# Side-chain replacements in a nanobody directed at a bacterial cupin

The target was a cupin from Betaproteobacteria, possibly one domain of a larger protein.

Target sequence: MTRDEFELEMRAAGFTAFTEVSREADGHLDTHSHPFEARALILAGEIRIESDGLSRRYGPGDIFHLAAGAPHSEDYGPAGVHYLAARR

Starting design, a 118-residue nanobody: EVQLQESGGGLVQAGGSLRLSCAASGSIPSNAIMGWYRQAPGKQREVVAVITPGGLPLYVDSVKGRFTISRDNAKNTVYLQMNSLKPEDTAVYYCNVKVFDEEIKEEWGKGTLVTVSS

Predicted starting complex, target first:
């Protein structure tokens, strides 16, 4: 999915808060949660999301989804990760 | 489960107009977004226009002012009015229905070919 397509579709779905995020190579973020729902398009690098006992990896063009309040942890690839997050 | 069928494609000269239709069979969820996408030869599929459940249309910049998306809920149909067509609009046009729940749920039509000659 392209960035322009992601932005258009997220706005149509009611996700109006957008933030670009960059994380360092081989980084980790311990289990946490947010009060908002998020969908994020990977622009570069890789991220591994561990949530609900499942681990999934996301690369450029992939989208991850986190429900409001969902506990998750993050691991970033050897080139870090850069993504565009949409929240509602 | 919904099934989508596009119609209205064909050959048209540059500057001309076409109206695409997408008829849905079965139940369309009340929170569904409907849209038109296109795929030119050798290119990746791209979004053209979407319409929200509330009827708000959104367009990519390359078609703003030329294309109009609309829906007729009574006929379970979405339309794409394409005006001022250019050779670069040549593509297979696909209708799509999406719901952004925990998982993205979507259905695609089979596509309709639009060819714009100079």
């Amino acid at each position: 999915m392209t960035r322009d397509e992601f932005e258009l579709e997220m706005r149509a779905a009611g996700f109006t808060a957008f933030t670009e995020v960059s994380r360092e190579a081989d980084g980790h973020l311990d289990t946490h949660s947010h009060p908002f729902e998020a969908r994020a398009l990977i622009l570069a690098g890789e991220i591994r999301i561990e949530s609900d006992g499942l681990s999934r990896r996301y690369g450029p063009g992939d989208i991850f989804h986190l429900a409001a309040g969902a506990p998750h942890s993050e691991d970033y690839g050897p080139a870090g990760v850069h993504y565009l997050a949409a929240r509602r | 489960e919904v099934q989508l069928q596009e119609s209205g494609g064909g050959l048209v000269q540059a500057g001309g107009s076409l109206r695409l239709s997408c008829a849905a069979s079965g139940s369309i969820p009340s929170n569904a977004i409907m849209g038109w996408y296109r795929q030119a030869p050798g290119k990746q599929r791209e979004v053209v226009a979407v319409i929200t459940p509330g009827g708000l249309p959104l367009y990519v910049d390359s078609v703003k002012g030329r294309f109009t998306i609309s829906r007729d809920n009574a006929k379970n149909t979405v339309y794409l009015q394409m005006n001022s067509l250019k050779p670069e609009d040549t593509a297979v046009y696909y209708c799509n229905v999406k719901v952004f729940d925990e998982e993205i749920k979507e259905e695609w039509g089979k596509g309709t070919l639009v060819t714009v000659s100079s």

Residues are numbered sequentially along each chain, not by an antibody scheme. Every structure and binding outcome here was predicted by computation, not measured.

The site comprised a target helix running through E5, L8, E9, M10, R11, A12 and A13, together with strand residues R39, H65 and R88. The nanobody's CDR1, CDR2 and framework lay along the helix, while CDR3 also reached the strands. Each mutant was built on and compared with the baseline, the best design up to that point.

## 1. I33T

Binder I33, in CDR1, rested against target A12 and A13. The threonine mutant ranked lower and gave no reliable pose. Threonine keeps the branched shape but adds a hydroxyl, which probably suited the two alanine methyl groups poorly.

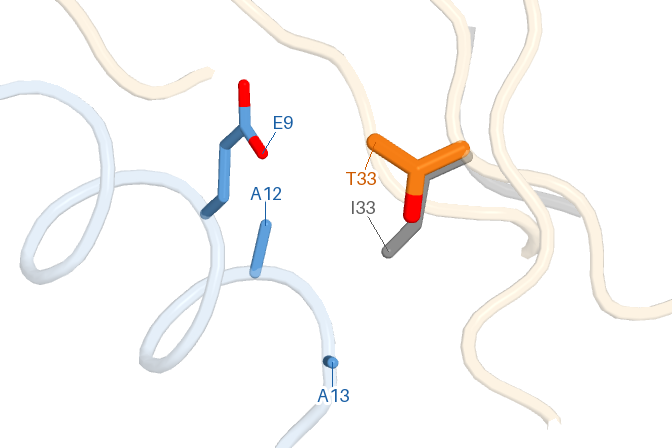
I33T beside target E9, A12 and A13, with the old side chain in gray, the new one in orange and target residues in blue. Each close-up shows one of several predicted models, with close polar atoms joined by dashes; the text goes by what most predictions agree on, which may be fewer bonds.

## 2. T52S and P53V

In CDR2, T52 lay against target A12, while P53 had no consistent contact. The double mutant was predicted to bind more tightly and became the baseline. S52 only grazed A12, and V53 made no lasting contact. Elsewhere, binder I33 gained target E9 and binder V50 gained A12, while F100 lost its backbone hydrogen bond to target R88. The loop may have settled differently, but neither replacement could be credited alone.

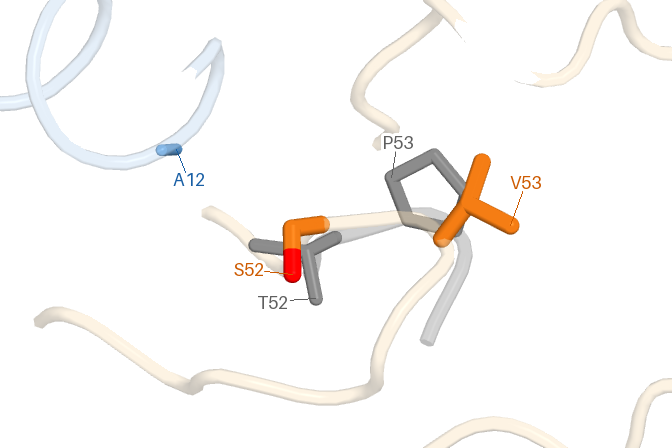
T52S and P53V near target A12.

## 3. L58I

CDR2 residue L58 covered target L8, R11 and A12. With isoleucine, the modelled interaction got weaker. All three contacts remained, leaving the result unexplained, although branching nearer the backbone may have fitted less well.

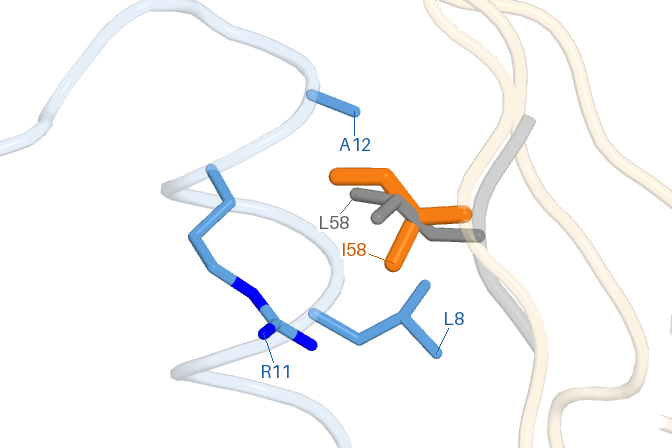
L58I with target L8, R11 and A12.

## 4. I33L and K98L

I33 touched target E9, A12 and A13. K98, in CDR3, lay against E9, its salt-bridge partner in the starting design. This mutant was expected to be a weaker binder. L33 lost A13, and L98 still touched E9 but had no charge to pair with it. Either change could have been responsible.

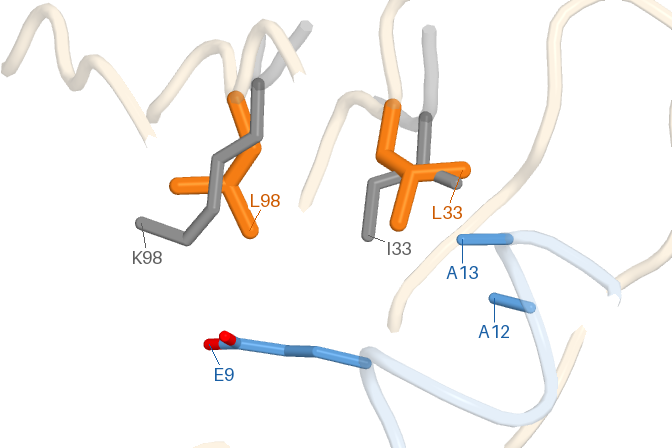
I33L and K98L with target E9, A12 and A13.

## 5. I33M

Methionine replaced the isoleucine that met target E9, A12 and A13, and the mutant ranked lower. M33 missed A13, and binder K98 stopped packing on E9. New contacts with target A12, from binder S52 and the V53 backbone, did not compensate. A long, flexible chain probably fitted here less well than a compact one.

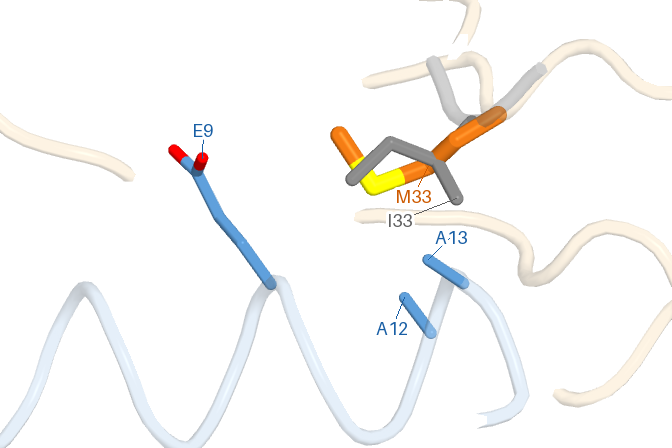
M33 in place of I33, with target E9, A12 and A13.

## 6. V50I and S52A

In CDR2, V50 contacted target L8 and A12, and S52 brushed A12. The ranking was essentially unchanged, and the baseline stayed. I50 added target E9, A52 sat against A12, and backbone hydrogen bonds formed from binder V53 to A12 and from F100 to target R88. Binder I33, however, lost E9 and A13, so gains and losses may have cancelled.

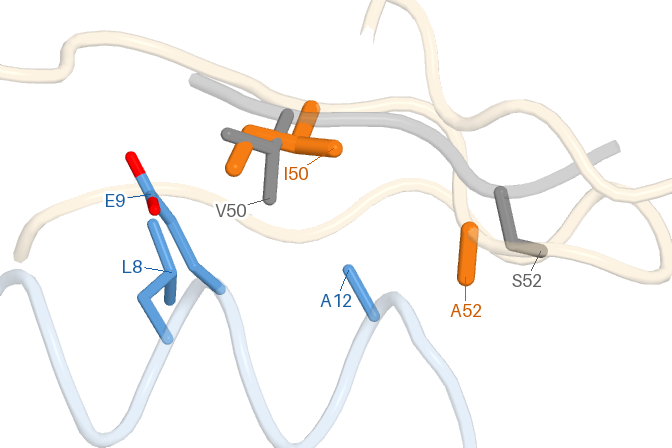
V50I and S52A with target L8, E9 and A12.

## 7. V50I

The valine touching target L8 and A12 was replaced on its own. Predicted binding stayed about the same, and the replacement was not kept. I50 again reached E9 as binder I33 lost it, while binder S52 and V53 engaged A12, and V53 also met A13. The extra carbon apparently redistributed the packing without improving it.

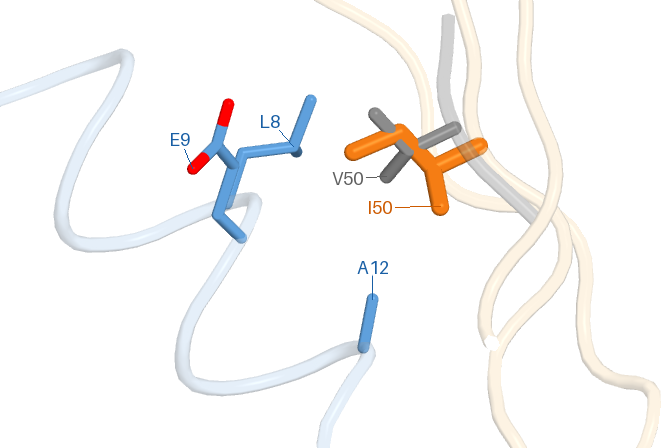
V50I with target L8, E9 and A12.

## 8. I33K

Lysine took the place of I33, beside target E9, A12 and A13. The mutant was predicted to bind far more weakly, and no dependable pose emerged. Despite the nearby glutamate, a long charged chain was probably a poor match for the alanine surface.

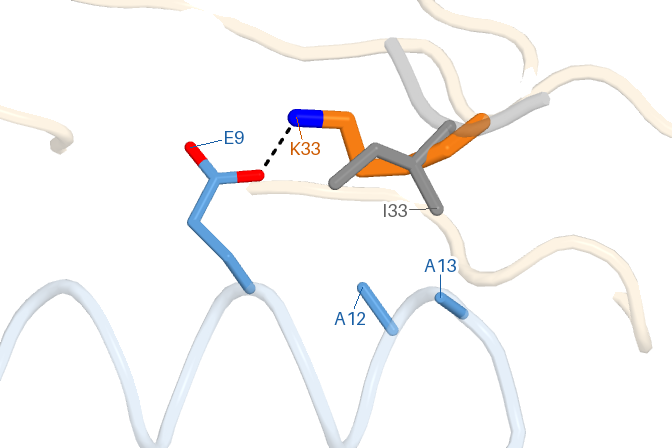
I33K with target E9, A12 and A13.

## 9. I104D

CDR3 residue I104 made only marginal contact with target R39 and I63. Aspartate made the modelled interaction stronger and was carried forward. D104 formed a salt bridge with R39, the likely source of the gain. Binder F100 also reached target E9 and regained its hydrogen bond to R88, and binder S52 closed on A12.

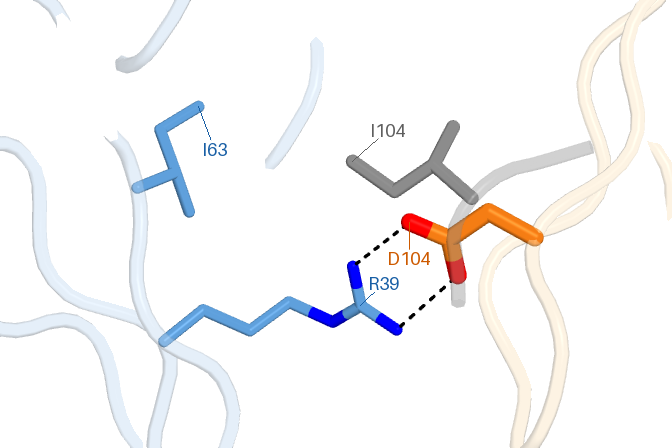
I104D with target R39 and I63.

## 10. F100L and E102D

In CDR3, F100 spanned target E9, M10, A13 and R39 and made a backbone hydrogen bond to R88, whereas E102 just brushed target H65. The mutant ranked lower. L100 lost E9 and M10, while D102 remained peripheral. Loss of the ring's broad packing was the likelier cause, though the replacements were not separated.

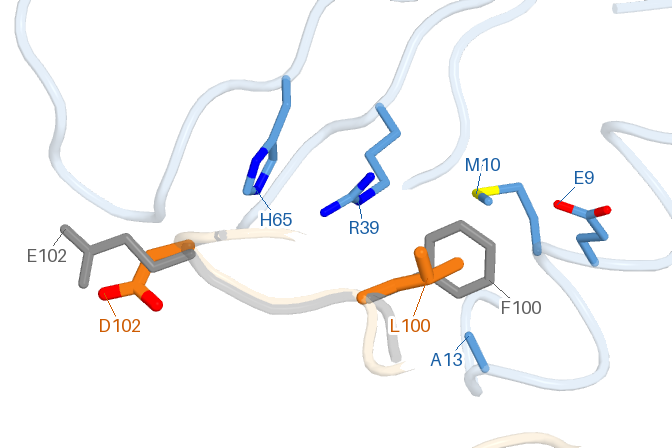
F100L and E102D with target E9, M10, A13, R39 and H65.

## 11. F100E

Glutamate replaced the ring lying among target E9, M10, A13 and R39. The result was expected to be a much weaker binder and could not be placed with confidence. Although R39 offered a countercharge, the replacement probably sacrificed hydrophobic packing and brought an acid close to E9.

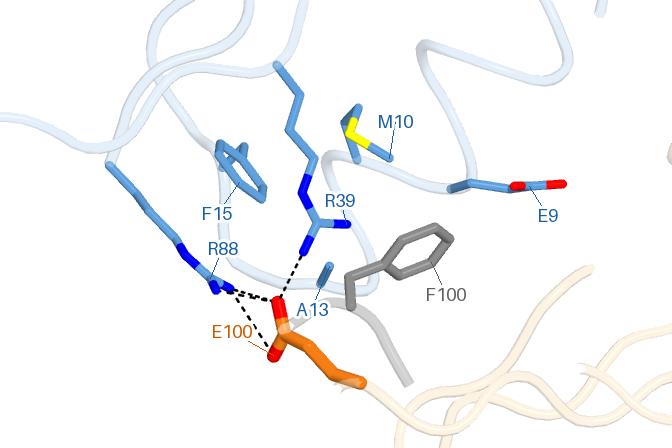
F100E with target E9, M10, A13, F15, R39 and R88.

## 12. D104Y

D104 held the salt bridge to target R39. With tyrosine, the design ranked far lower and had no reliable pose. The charge pair was no longer possible, and since isoleucine had allowed a pose, the ring's bulk may also have interfered.

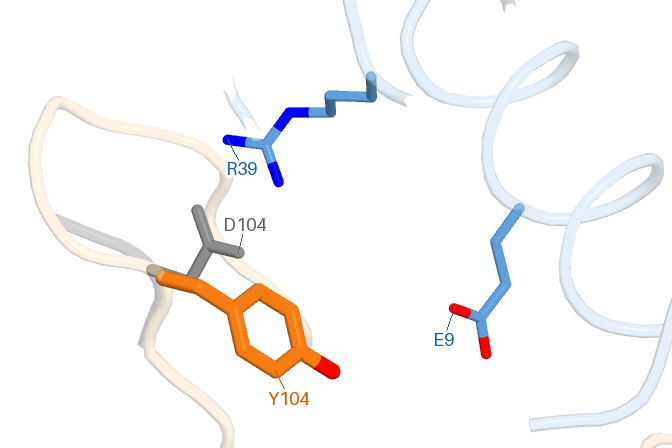
D104Y laid onto the baseline pose, with target E9 and R39.

## 13. I33V and L58N

I33 touched target E9, A12 and A13, and L58 covered target L8, R11 and A12. Together, the replacements were predicted to weaken binding. V33 kept both alanines but lost E9, while N58 retained only L8. The shorter, polar asparagine gave up more packing and was plausibly the main cause.

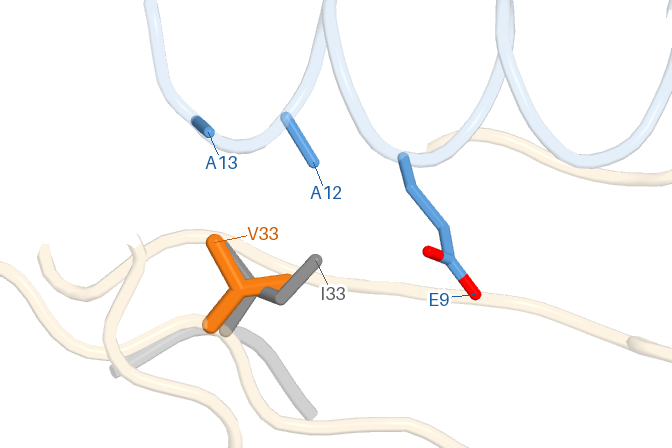
I33V with target E9, A12 and A13.

## 14. I33N and V50W

I33 and V50 shared target A12, with I33 also on E9 and A13 and V50 on L8. The modelled interaction got much weaker, and no trustworthy pose was found. A polar amide against the alanines, an indole crowding the helix, or both could have accounted for this.

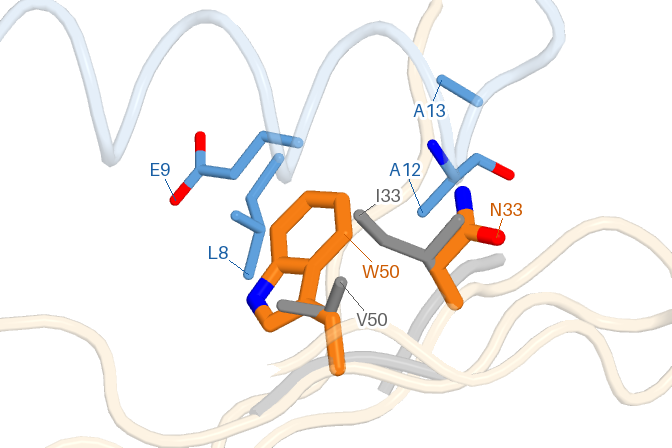
V50W and I33N laid onto the baseline pose, with target L8, E9, A12 and A13.

## 15. L58W and D101L

L58 lay over target L8, R11 and A12, and D101, in CDR3, made a backbone hydrogen bond to target R39. This mutant ranked far lower, with its pose unresolved. Tryptophan may have been too large, and leucine removed an acid near R39, but their effects could not be distinguished.

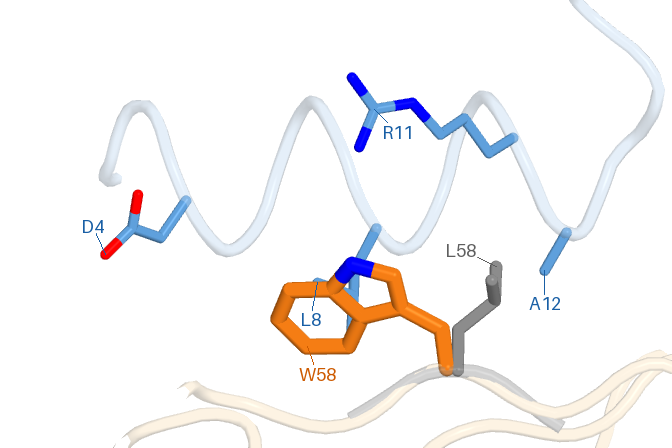
L58W laid onto the baseline pose, with target D4, L8, R11 and A12.

## 16. I33V and V50L

I33 contacted target E9, A12 and A13, next to V50 on L8 and A12. The mutant was expected to be a stronger binder and became the baseline. V33 kept the alanines, while L50 took over the E9 contact. Binder V53 gained A13 and a backbone-to-backbone hydrogen bond with A12, although binder K98 lost its packing and salt bridge with E9. Shrinking one side chain while enlarging its neighbor may have improved the fit, but neither replacement was tested alone.

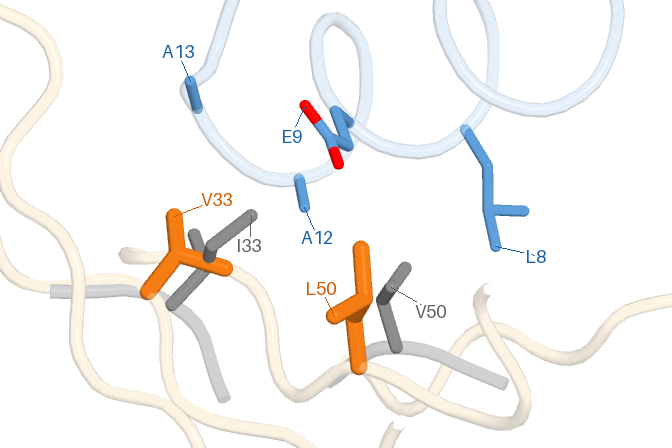
I33V and V50L with target L8, E9, A12 and A13.

## 17. L50F and E102L

L50 packed against target L8, E9 and A12, and E102 skimmed target H65 and A67. Predicted binding became far weaker. Both new residues kept those contacts, but binder L58 lost target L8. The phenyl ring may have crowded L58, or the loss of the acid may have mattered; the contacts did not explain so large a drop.

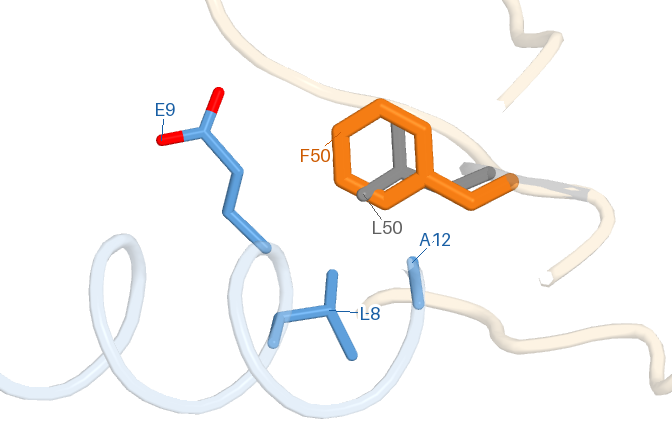
L50F with target L8, E9 and A12.

## The best design and what the target favors

Mutant 16 was the best overall, carrying I33V, V50L, T52S, P53V and I104D. It ranked far higher than the starting design, and its interface was predicted with confidence.

Final sequence: EVQLQESGGGLVQAGGSLRLSCAASGSIPSNAVMGWYRQAPGKQREVVALISVGGLPLYVDSVKGRFTISRDNAKNTVYLQMNSLKPEDTAVYYCNVKVFDEEDKEEWGKGTLVTVSS

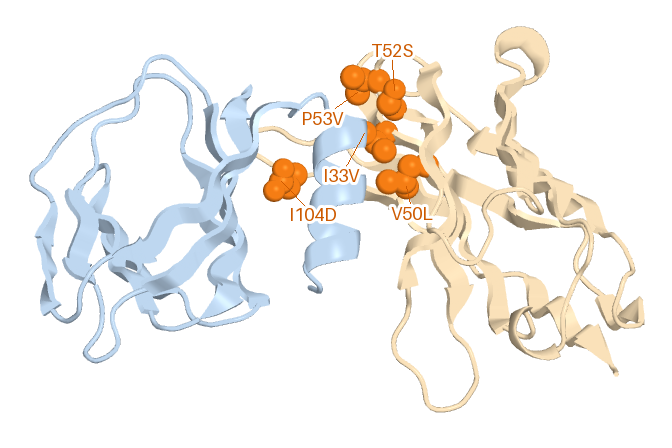
The final complex, with the target in pale blue, the binder in pale orange and side chains that differ from the start as orange spheres.

Along the target helix, the predictions favored modestly sized hydrophobic side chains. Binder position 33 suited a compact, β-branched residue against A12 and A13, with valine doing well when paired with leucine at 50. Leucine was preferred at binder position 58, over target L8, R11 and A12. Binder S52 and V53 completed the cover of the alanines, while the unvaried framework residues V47 and Y37 supplied packing on target E5 and L8 and a hydrogen bond to E9.

In CDR3, the predictions favored phenylalanine at 100, bridging helix and strands, and aspartate at 104, paired with target R39 alongside the backbone hydrogen bond from binder D101. They disfavored polar, charged or long side chains at 33, an acid at 100 and tyrosine at 104. Aromatic rings at 50 or 58 also appeared best avoided, although these were tested only alongside other replacements.